The target is a LuxR C-terminal-related transcriptional regulator from Cohnella ginsengisoli.

Target sequence: MPSEPLTPREREVARRLVMGETNAQIGASLYMSEAAVKKHVNAMLSKYGLRNRTQLAARLLEKGAERLGH

Starting antibody Fv, numbered sequentially along each chain: VH: QVQLQQPGAELVKPGASVRLSCKASGYTFSLYIVYWVRQRPGQGLQSIGGILALFDVTNFNERFKTKATLTVDKSSSIAYLQLNSLTSEDSAVYYCTRTLAPAVNKKSDYWGQGTLVTVSA VL: DIQMTQTTSSLSASLGDRVTISCRASQDVTGQLNWYQQKPDGTVKLLIYYASNLYSGVSSRFSGSGSGTDYSLTIKNLEQEDIATYFCQQRHIPPGTFGGGTKLEIK

Computed backbone of the complex, before any changes:
């Protein structure tokens, strides 16, 4: 479980991150800078206590839809 | 055992739309990406895009963003590829494949047998 | 998109031969490179993922190597059942793009 729920913006980023989009691609899709995407990814890493993007994607798939708007 | 079942053929007229099905069994459907690939006669494989039912999210090859729509029926474990405004250039075999999400060694380890779409006046 | 090039579109070899099929990417794909076999009937199977990992159930006669932009698939001790077209695919950046294929024939 994350230390707190994902924000709506973090959920948007999470959905694309799981599909394998780069921070640049996510930014283009969501009309955000690459730096803003990185900030959201780092916030999610902190909430889950994870070290990297690969661990985050794995955790998001493992936990299913709980905090991603399913 | 993992299976992806596709109808063998579809015959359609130019200008029409067609919806191709890919029925999945033998695994937890919502946790894997269903990815679609096109092969024109005598040509190589072209990625169309993928859909992950768990998060209701799609990713498209830019060349297909207006041609194709990807959807799923979660309760039946069926993925759909809809192709619009068909021309003879859309005549091809369309494969679905299960692909692991990027966090889990990106690979397409199970493939459907393909649906031959023929666009003929 | 990342372009994948297989410069050899077809090749002929004899039973028992060793062949090497090349694949080049337009940019570094960080080893995110798969190889697939498409039999004449259209059936597609995964052989190698992440450049060099042999997929479960695939013969050890197949091996993959390479890094950066240059990759290869090696098939040793060719058998009749190896008649197929072989495709590389990068998975580094969506969409996962394929090479044009190399058709293997056995004389």

All structures here are computed, and every effect on binding is a prediction that no experiment has tested.

Q: What happens when the starting design takes heavy A53S, V57E and A103L with light I93H?

A: It is predicted to bind far worse. Beforehand, heavy V57 in CDR-H2 lies against target R15 and M19, heavy A103 against target A57 and A58, and light I93 against target T22; heavy A53 has no steady contact. The mutant cannot be placed reliably. A charge beside methionine may be costly, but any of the mutations could be responsible. The starting design remains the working design.

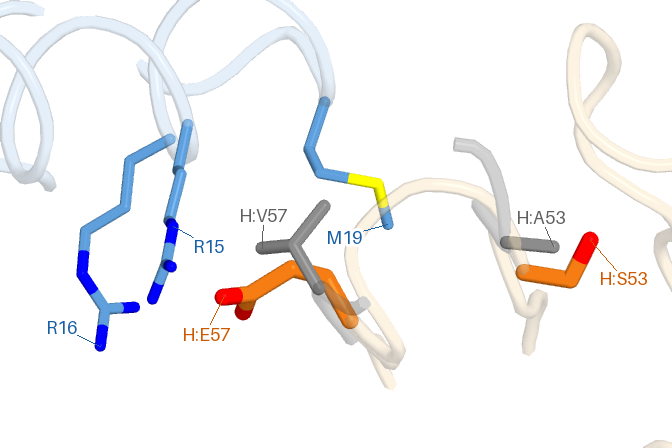
Heavy V57E and A53S near target R15, R16 and M19, with old side chains gray, new ones orange and target residues blue. These views use one predicted model apiece and draw its polar contacts as dashes; the discussion ignores those that don't recur across predictions.

Q: How does heavy F55L fare alone?

A: It ranks lower and is dropped. The phenylalanine in CDR-H2 rests against target R15 and V18. Leucine keeps V18 and makes a backbone hydrogen bond to R15, but loses the packing there. A broad ring probably covers the long arginine side chain better.

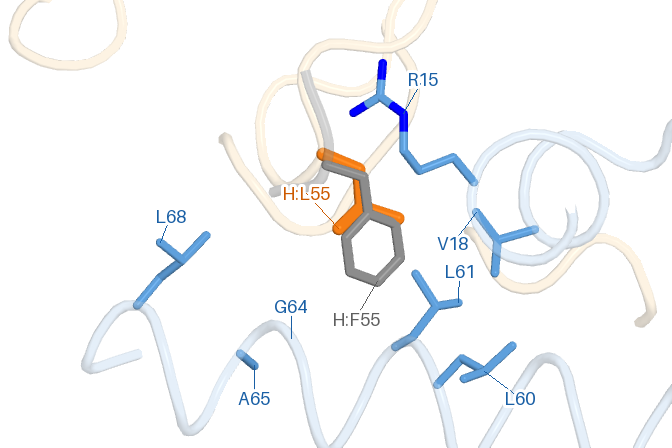
Heavy F55L with target R15, V18, L60, L61 and neighbors.

Q: What comes of heavy L52M with A53L?

A: Predicted binding is much weaker, so neither is kept. Heavy L52 originally contacts target M19, while heavy A53 makes no lasting contact. The mutant has no dependable placement to inspect. Extra bulk at position 53 might distort CDR-H2, or the flexible methionine might fit less well.

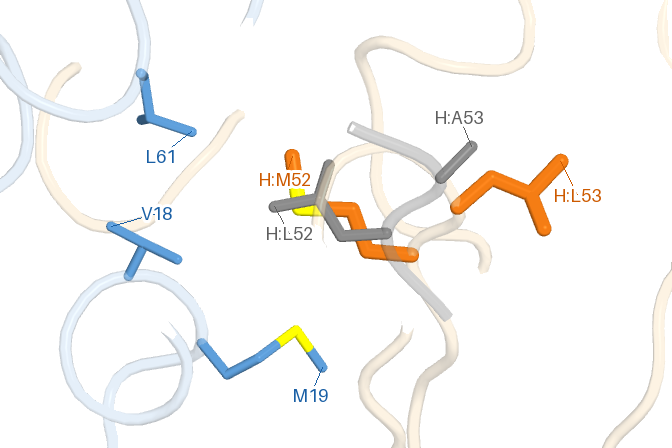
Heavy L52M and A53L near target V18, M19 and L61.

Q: What about heavy L52Q, L54F, D56A and V57T?

A: The combination scores below the working design and is set aside. Heavy Q52 keeps target M19 and adds L61, while heavy T57 keeps target R15 and M19, adds R16 and hydrogen-bonds to the R15 backbone. However, heavy F54 trades target L61 and G64 for A65, and heavy A56 loses the backbone hydrogen bond to target R15. Placing polar groups beside methionine may offset the added contacts.

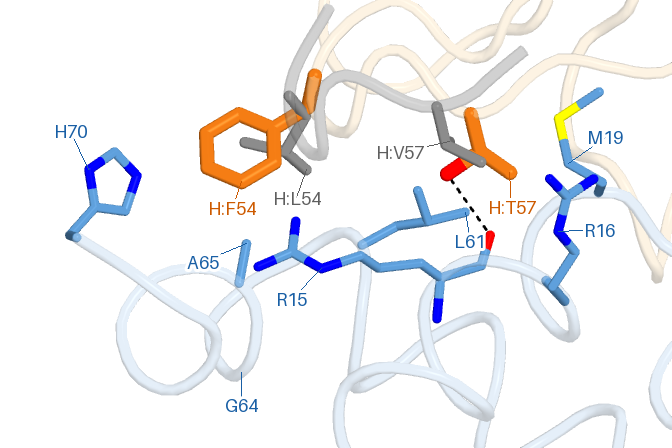
Heavy L54F and V57T with target R15, R16, M19, L61, G64 and A65.

Q: How do heavy G50T and V57N affect the design?

A: They rank far lower and are discarded. Heavy G50 only grazes target M19, and heavy V57 covers M19 and R15. With no reliable model of the new complex, crowding by threonine and the loss of valine's nonpolar surface are both only possibilities.

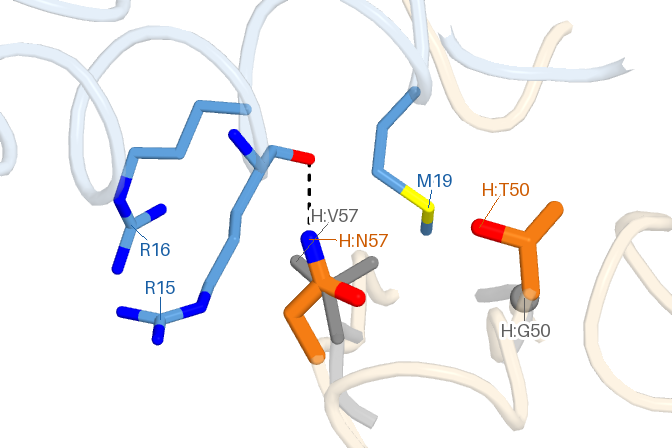
Heavy V57N and G50T near target R15, R16 and M19.

Q: And heavy V57I by itself?

A: It is predicted to bind worse, so valine stays. Isoleucine retains target R15 and M19 and reaches R16, but neighboring heavy D56 loses its backbone hydrogen bond to R15. Even one extra carbon may shift the loop unfavorably.

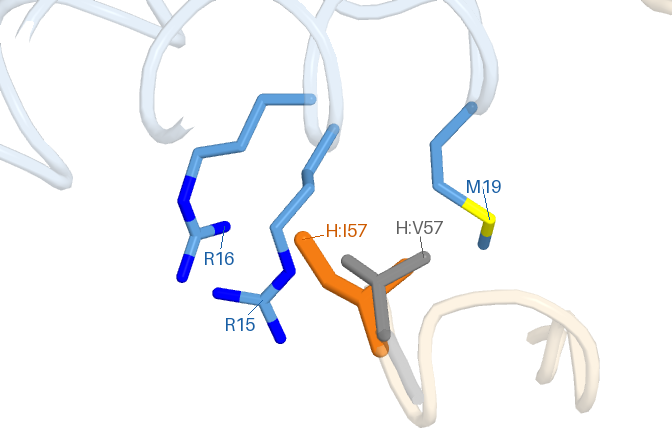
Heavy V57I with target R15, R16 and M19.

Q: What follows from heavy S30A with light R91M?

A: The pair scores above the working design and replaces it. Neither original residue contacts the target steadily. Heavy A30 in CDR-H1 now brushes target L68, and light M91 in CDR-L3 still makes no steady contact. Elsewhere, heavy K106 gains a hydrogen bond to the target G20 backbone, and light I93 settles against target Q25. The benefit appears indirect, perhaps through loop positioning, and belongs to the pair.

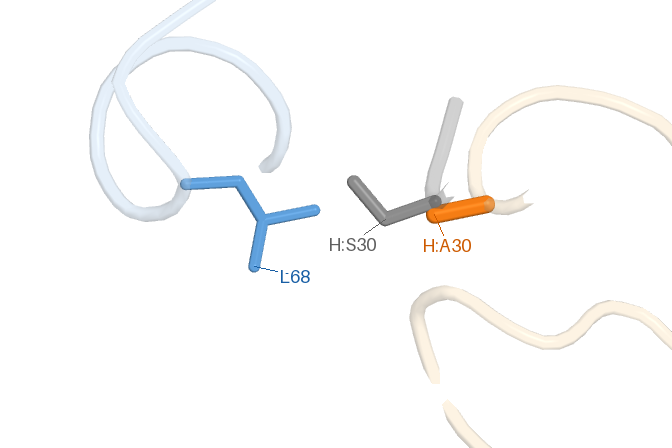
Heavy S30A near target L68.

Q: What do heavy G50E, L54Q and N59H do alongside light I93V?

A: The result is far inferior by the score and is not kept. In the working design, heavy G50 skims target M19, heavy L54 meets target G64 and L68, heavy N59 hydrogen-bonds to target E21, and light I93 touches target Q25. The mutant's position is too uncertain to assign contacts. A charge near M19 or an amide near L68 could each suit its surroundings poorly.

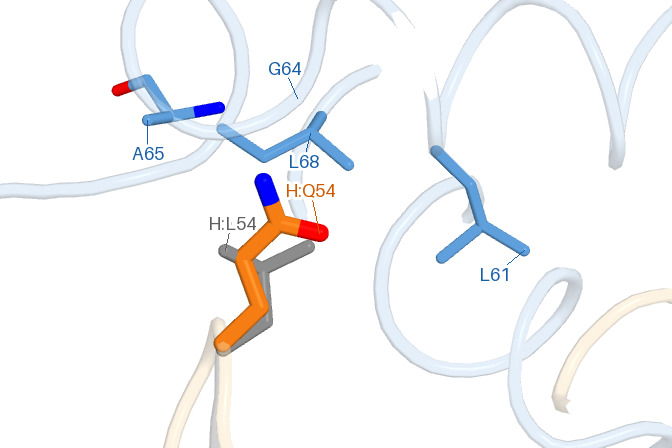
Heavy L54Q near target L61, G64, A65 and L68.

Q: How does heavy P102G compare?

A: Predicted binding is stronger, and this becomes the working design. Proline in CDR-H3 leans on target L61; glycine instead forms a backbone-to-backbone hydrogen bond with target V18. Heavy K106 also comes to rest against target G20. Glycine has the backbone NH that proline lacks and allows more conformations, which plausibly lets the loop approach the target's main chain.

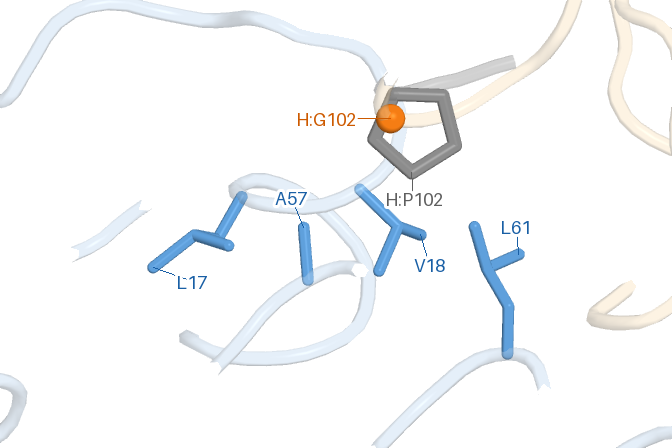
Heavy P102G with target L17, V18, A57 and L61.

Q: What is the effect of heavy T28G, L52S, F55W and V104T?

A: This trial ranks far lower and goes no further. Heavy S52 retains only a faint touch of target M19, which leucine covered. Heavy W55 keeps target R15 and V18 but exchanges G64 for L60. Heavy T104 hydrogen-bonds to target T54 where valine packed, and heavy G28 newly grazes target H70. Uncovering M19 is a plausible cost, though it is not isolated.

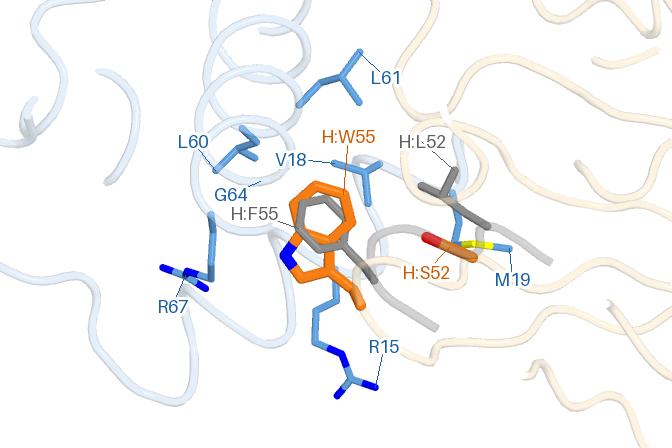
Heavy F55W and L52S with target R15, V18, M19, L60 and G64.

Q: How does the design respond to heavy L31Q, L54E and D56G with light I93V?

A: It is predicted to bind worse, and the working design stands. Heavy E54 loses leucine's contacts with target L61, G64 and L68, a nonpolar patch that offers a carboxylate little. Heavy Q31 and G56 give up marginal contacts, while light V93 keeps target Q25. Nearby, heavy L52 moves from target M19 to V18, and heavy F55 gains target L68 but loses G64 and its hydrogen bond to R15, suggesting that CDR-H2 shifts.

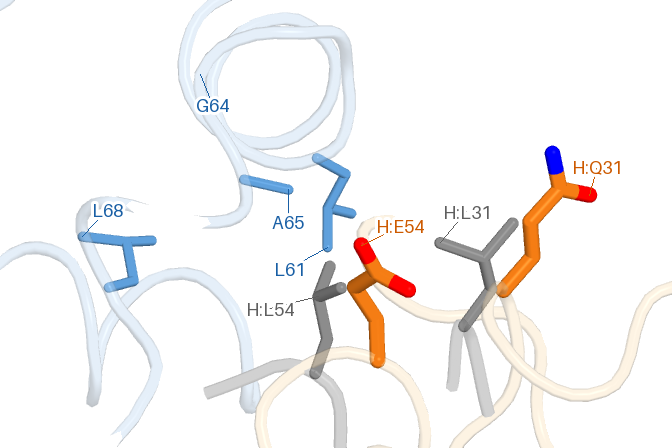
Heavy L54E and L31Q near target L61, G64, A65 and L68.

Q: What about heavy L54M, F55M and N59R with light P94Q?

A: They score far below the working design and are dropped. Heavy M54 keeps only target G64, and heavy M55 only target V18. Heavy R59 replaces a hydrogen bond to target E21 with a salt bridge, but also approaches the like-charged target R16. Light Q94 trades contacts with target G20 and Q25 for a hydrogen bond to the M19 backbone. The new polar interactions apparently cannot offset lost packing and possible repulsion.

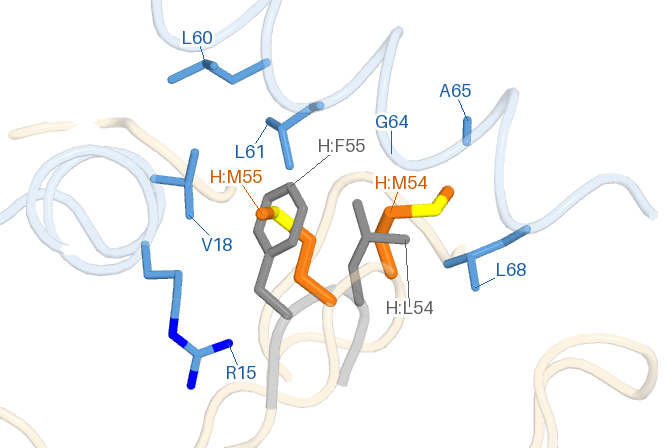
Heavy F55M and L54M with target R15, V18, L61, G64 and L68.

Q: Where do heavy Y32E, G102P and V104Y with light Q32K lead?

A: Predicted binding is much weaker, so none carries forward. Restoring proline at heavy 102 removes the hydrogen bond to target V18, and heavy Y104 meets target L61 rather than T54. Heavy L52 also loses target M19. Position 32 makes no steady contact in either chain, before or after. Proline probably contributes, given trial 9, and the bulky tyrosine may further displace CDR-H3.

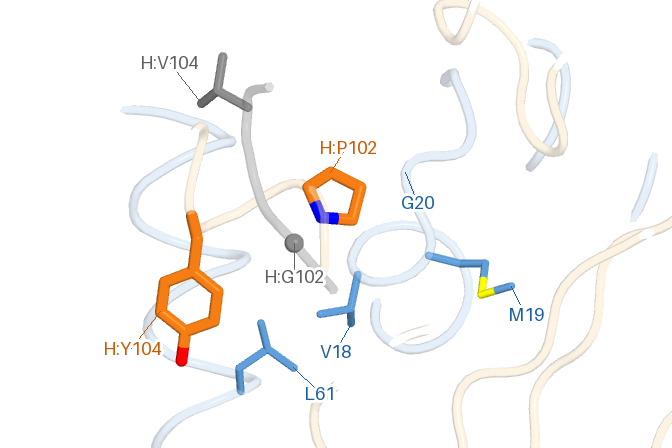
Heavy V104Y and G102P near target V18, M19, G20 and L61, with the old binder laid onto the new pose.

Q: What happens with heavy L54Y and G102P?

A: The pair is inferior by the score and is not adopted. Heavy Y54 keeps target G64 and L68 but loses L61. Heavy P102 touches target M19 instead of bonding to V18, and heavy V104 and K106 lose their packing against target T54 and G20, although heavy T28 gains a hydrogen bond to target H70. Proline alone could explain the decline, leaving tyrosine's effect uncertain.

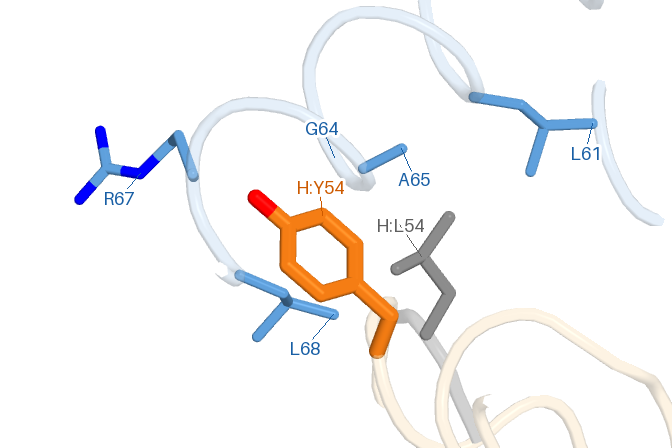
Heavy L54Y with target L61, G64, A65, R67 and L68.

Q: How do heavy L52M, T58F and V104F fare with light I93Q?

A: They rank far lower, leaving the working design unchanged. Heavy M52 only skims target V18, M19 and L61, where leucine sat against M19. Heavy F58 preserves the backbone hydrogen bond to target R16, heavy F104 still meets target T54, and light Q93 moves from target Q25 to T22. Heavy L54 also loses target L61. Looser nonpolar packing is a possible cause.

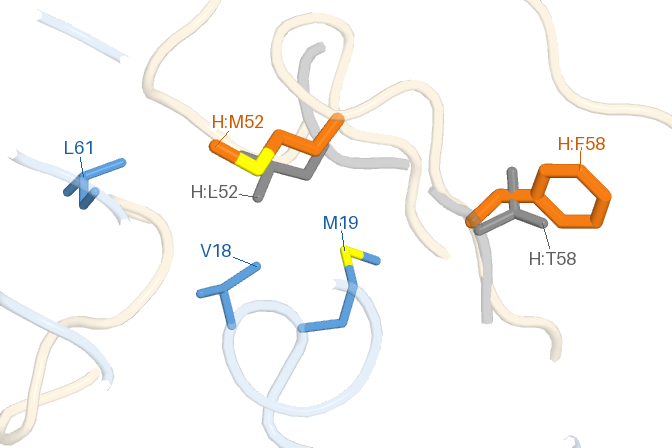
Heavy L52M and T58F near target V18, M19 and L61.

Q: What comes of heavy T58S with light H92Y, I93L and P94V?

A: The design is predicted to bind better, and all four carry forward. Light Y92 lies against target T22, which histidine only brushed. Light L93 keeps target Q25, and light V94 adds target E21 while retaining G20 and the backbone hydrogen bond to Q25. Heavy S58 preserves its backbone bond to target R16, though heavy N59 loses its hydrogen bond to target E21. Fuller coverage of this target loop by CDR-L3 may explain the gain, but no single mutation can be credited.

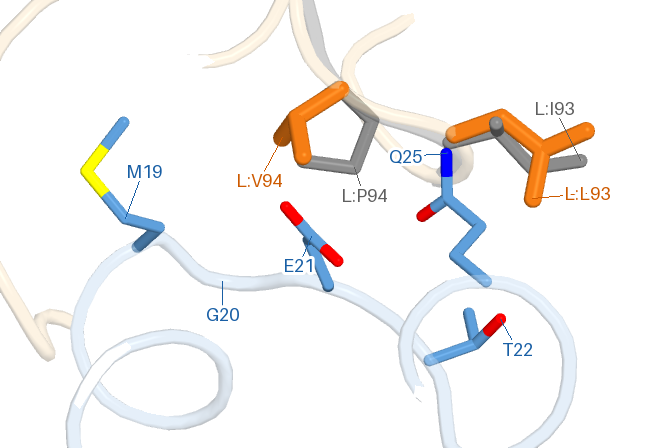
Light P94V and I93L with target M19, G20, E21, T22 and Q25.

This is the best design overall, ranking far above the start with a confidently modeled interface. It carries heavy S30A, T58S and P102G, and light R91M, H92Y, I93L and P94V.

Final sequence: VH: QVQLQQPGAELVKPGASVRLSCKASGYTFALYIVYWVRQRPGQGLQSIGGILALFDVSNFNERFKTKATLTVDKSSSIAYLQLNSLTSEDSAVYYCTRTLAGAVNKKSDYWGQGTLVTVSA VL: DIQMTQTTSSLSASLGDRVTISCRASQDVTGQLNWYQQKPDGTVKLLIYYASNLYSGVSSRFSGSGSGTDYSLTIKNLEQEDIATYFCQQMYLVPGTFGGGTKLEIK

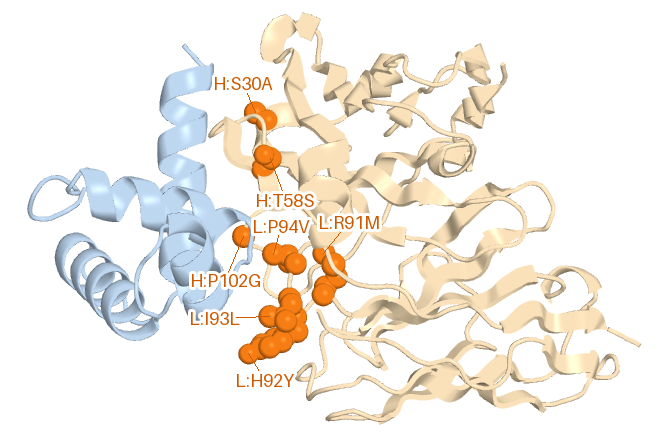
The whole final complex, with the target pale blue, the binder pale orange and side chains that differ from the start as orange spheres.

The predictions favor nonpolar cover for the target's helices: heavy I33, L52 and V57 around target M19, heavy F55 over target R15 and V18, and heavy L54 along target L61, G64 and L68. In CDR-H3 they favor glycine at heavy 102 for its backbone bond to target V18, with small heavy A101 and V104 against target L61 and T54, and heavy K106 bonding to the target G20 backbone. Across target G20 to T22 and Q25, they favor an aromatic at light 92 with aliphatic residues at light 93 and 94, tested as a group.

The clearest choices to avoid are leucine at heavy 55, isoleucine at heavy 57 and proline at heavy 102, each inferior by the score in a direct comparison. Polar or charged residues at heavy 52, 54 and 57, replacements for heavy G50, and aromatics at heavy 104 also appear only in lower-ranking designs, though always alongside other mutations.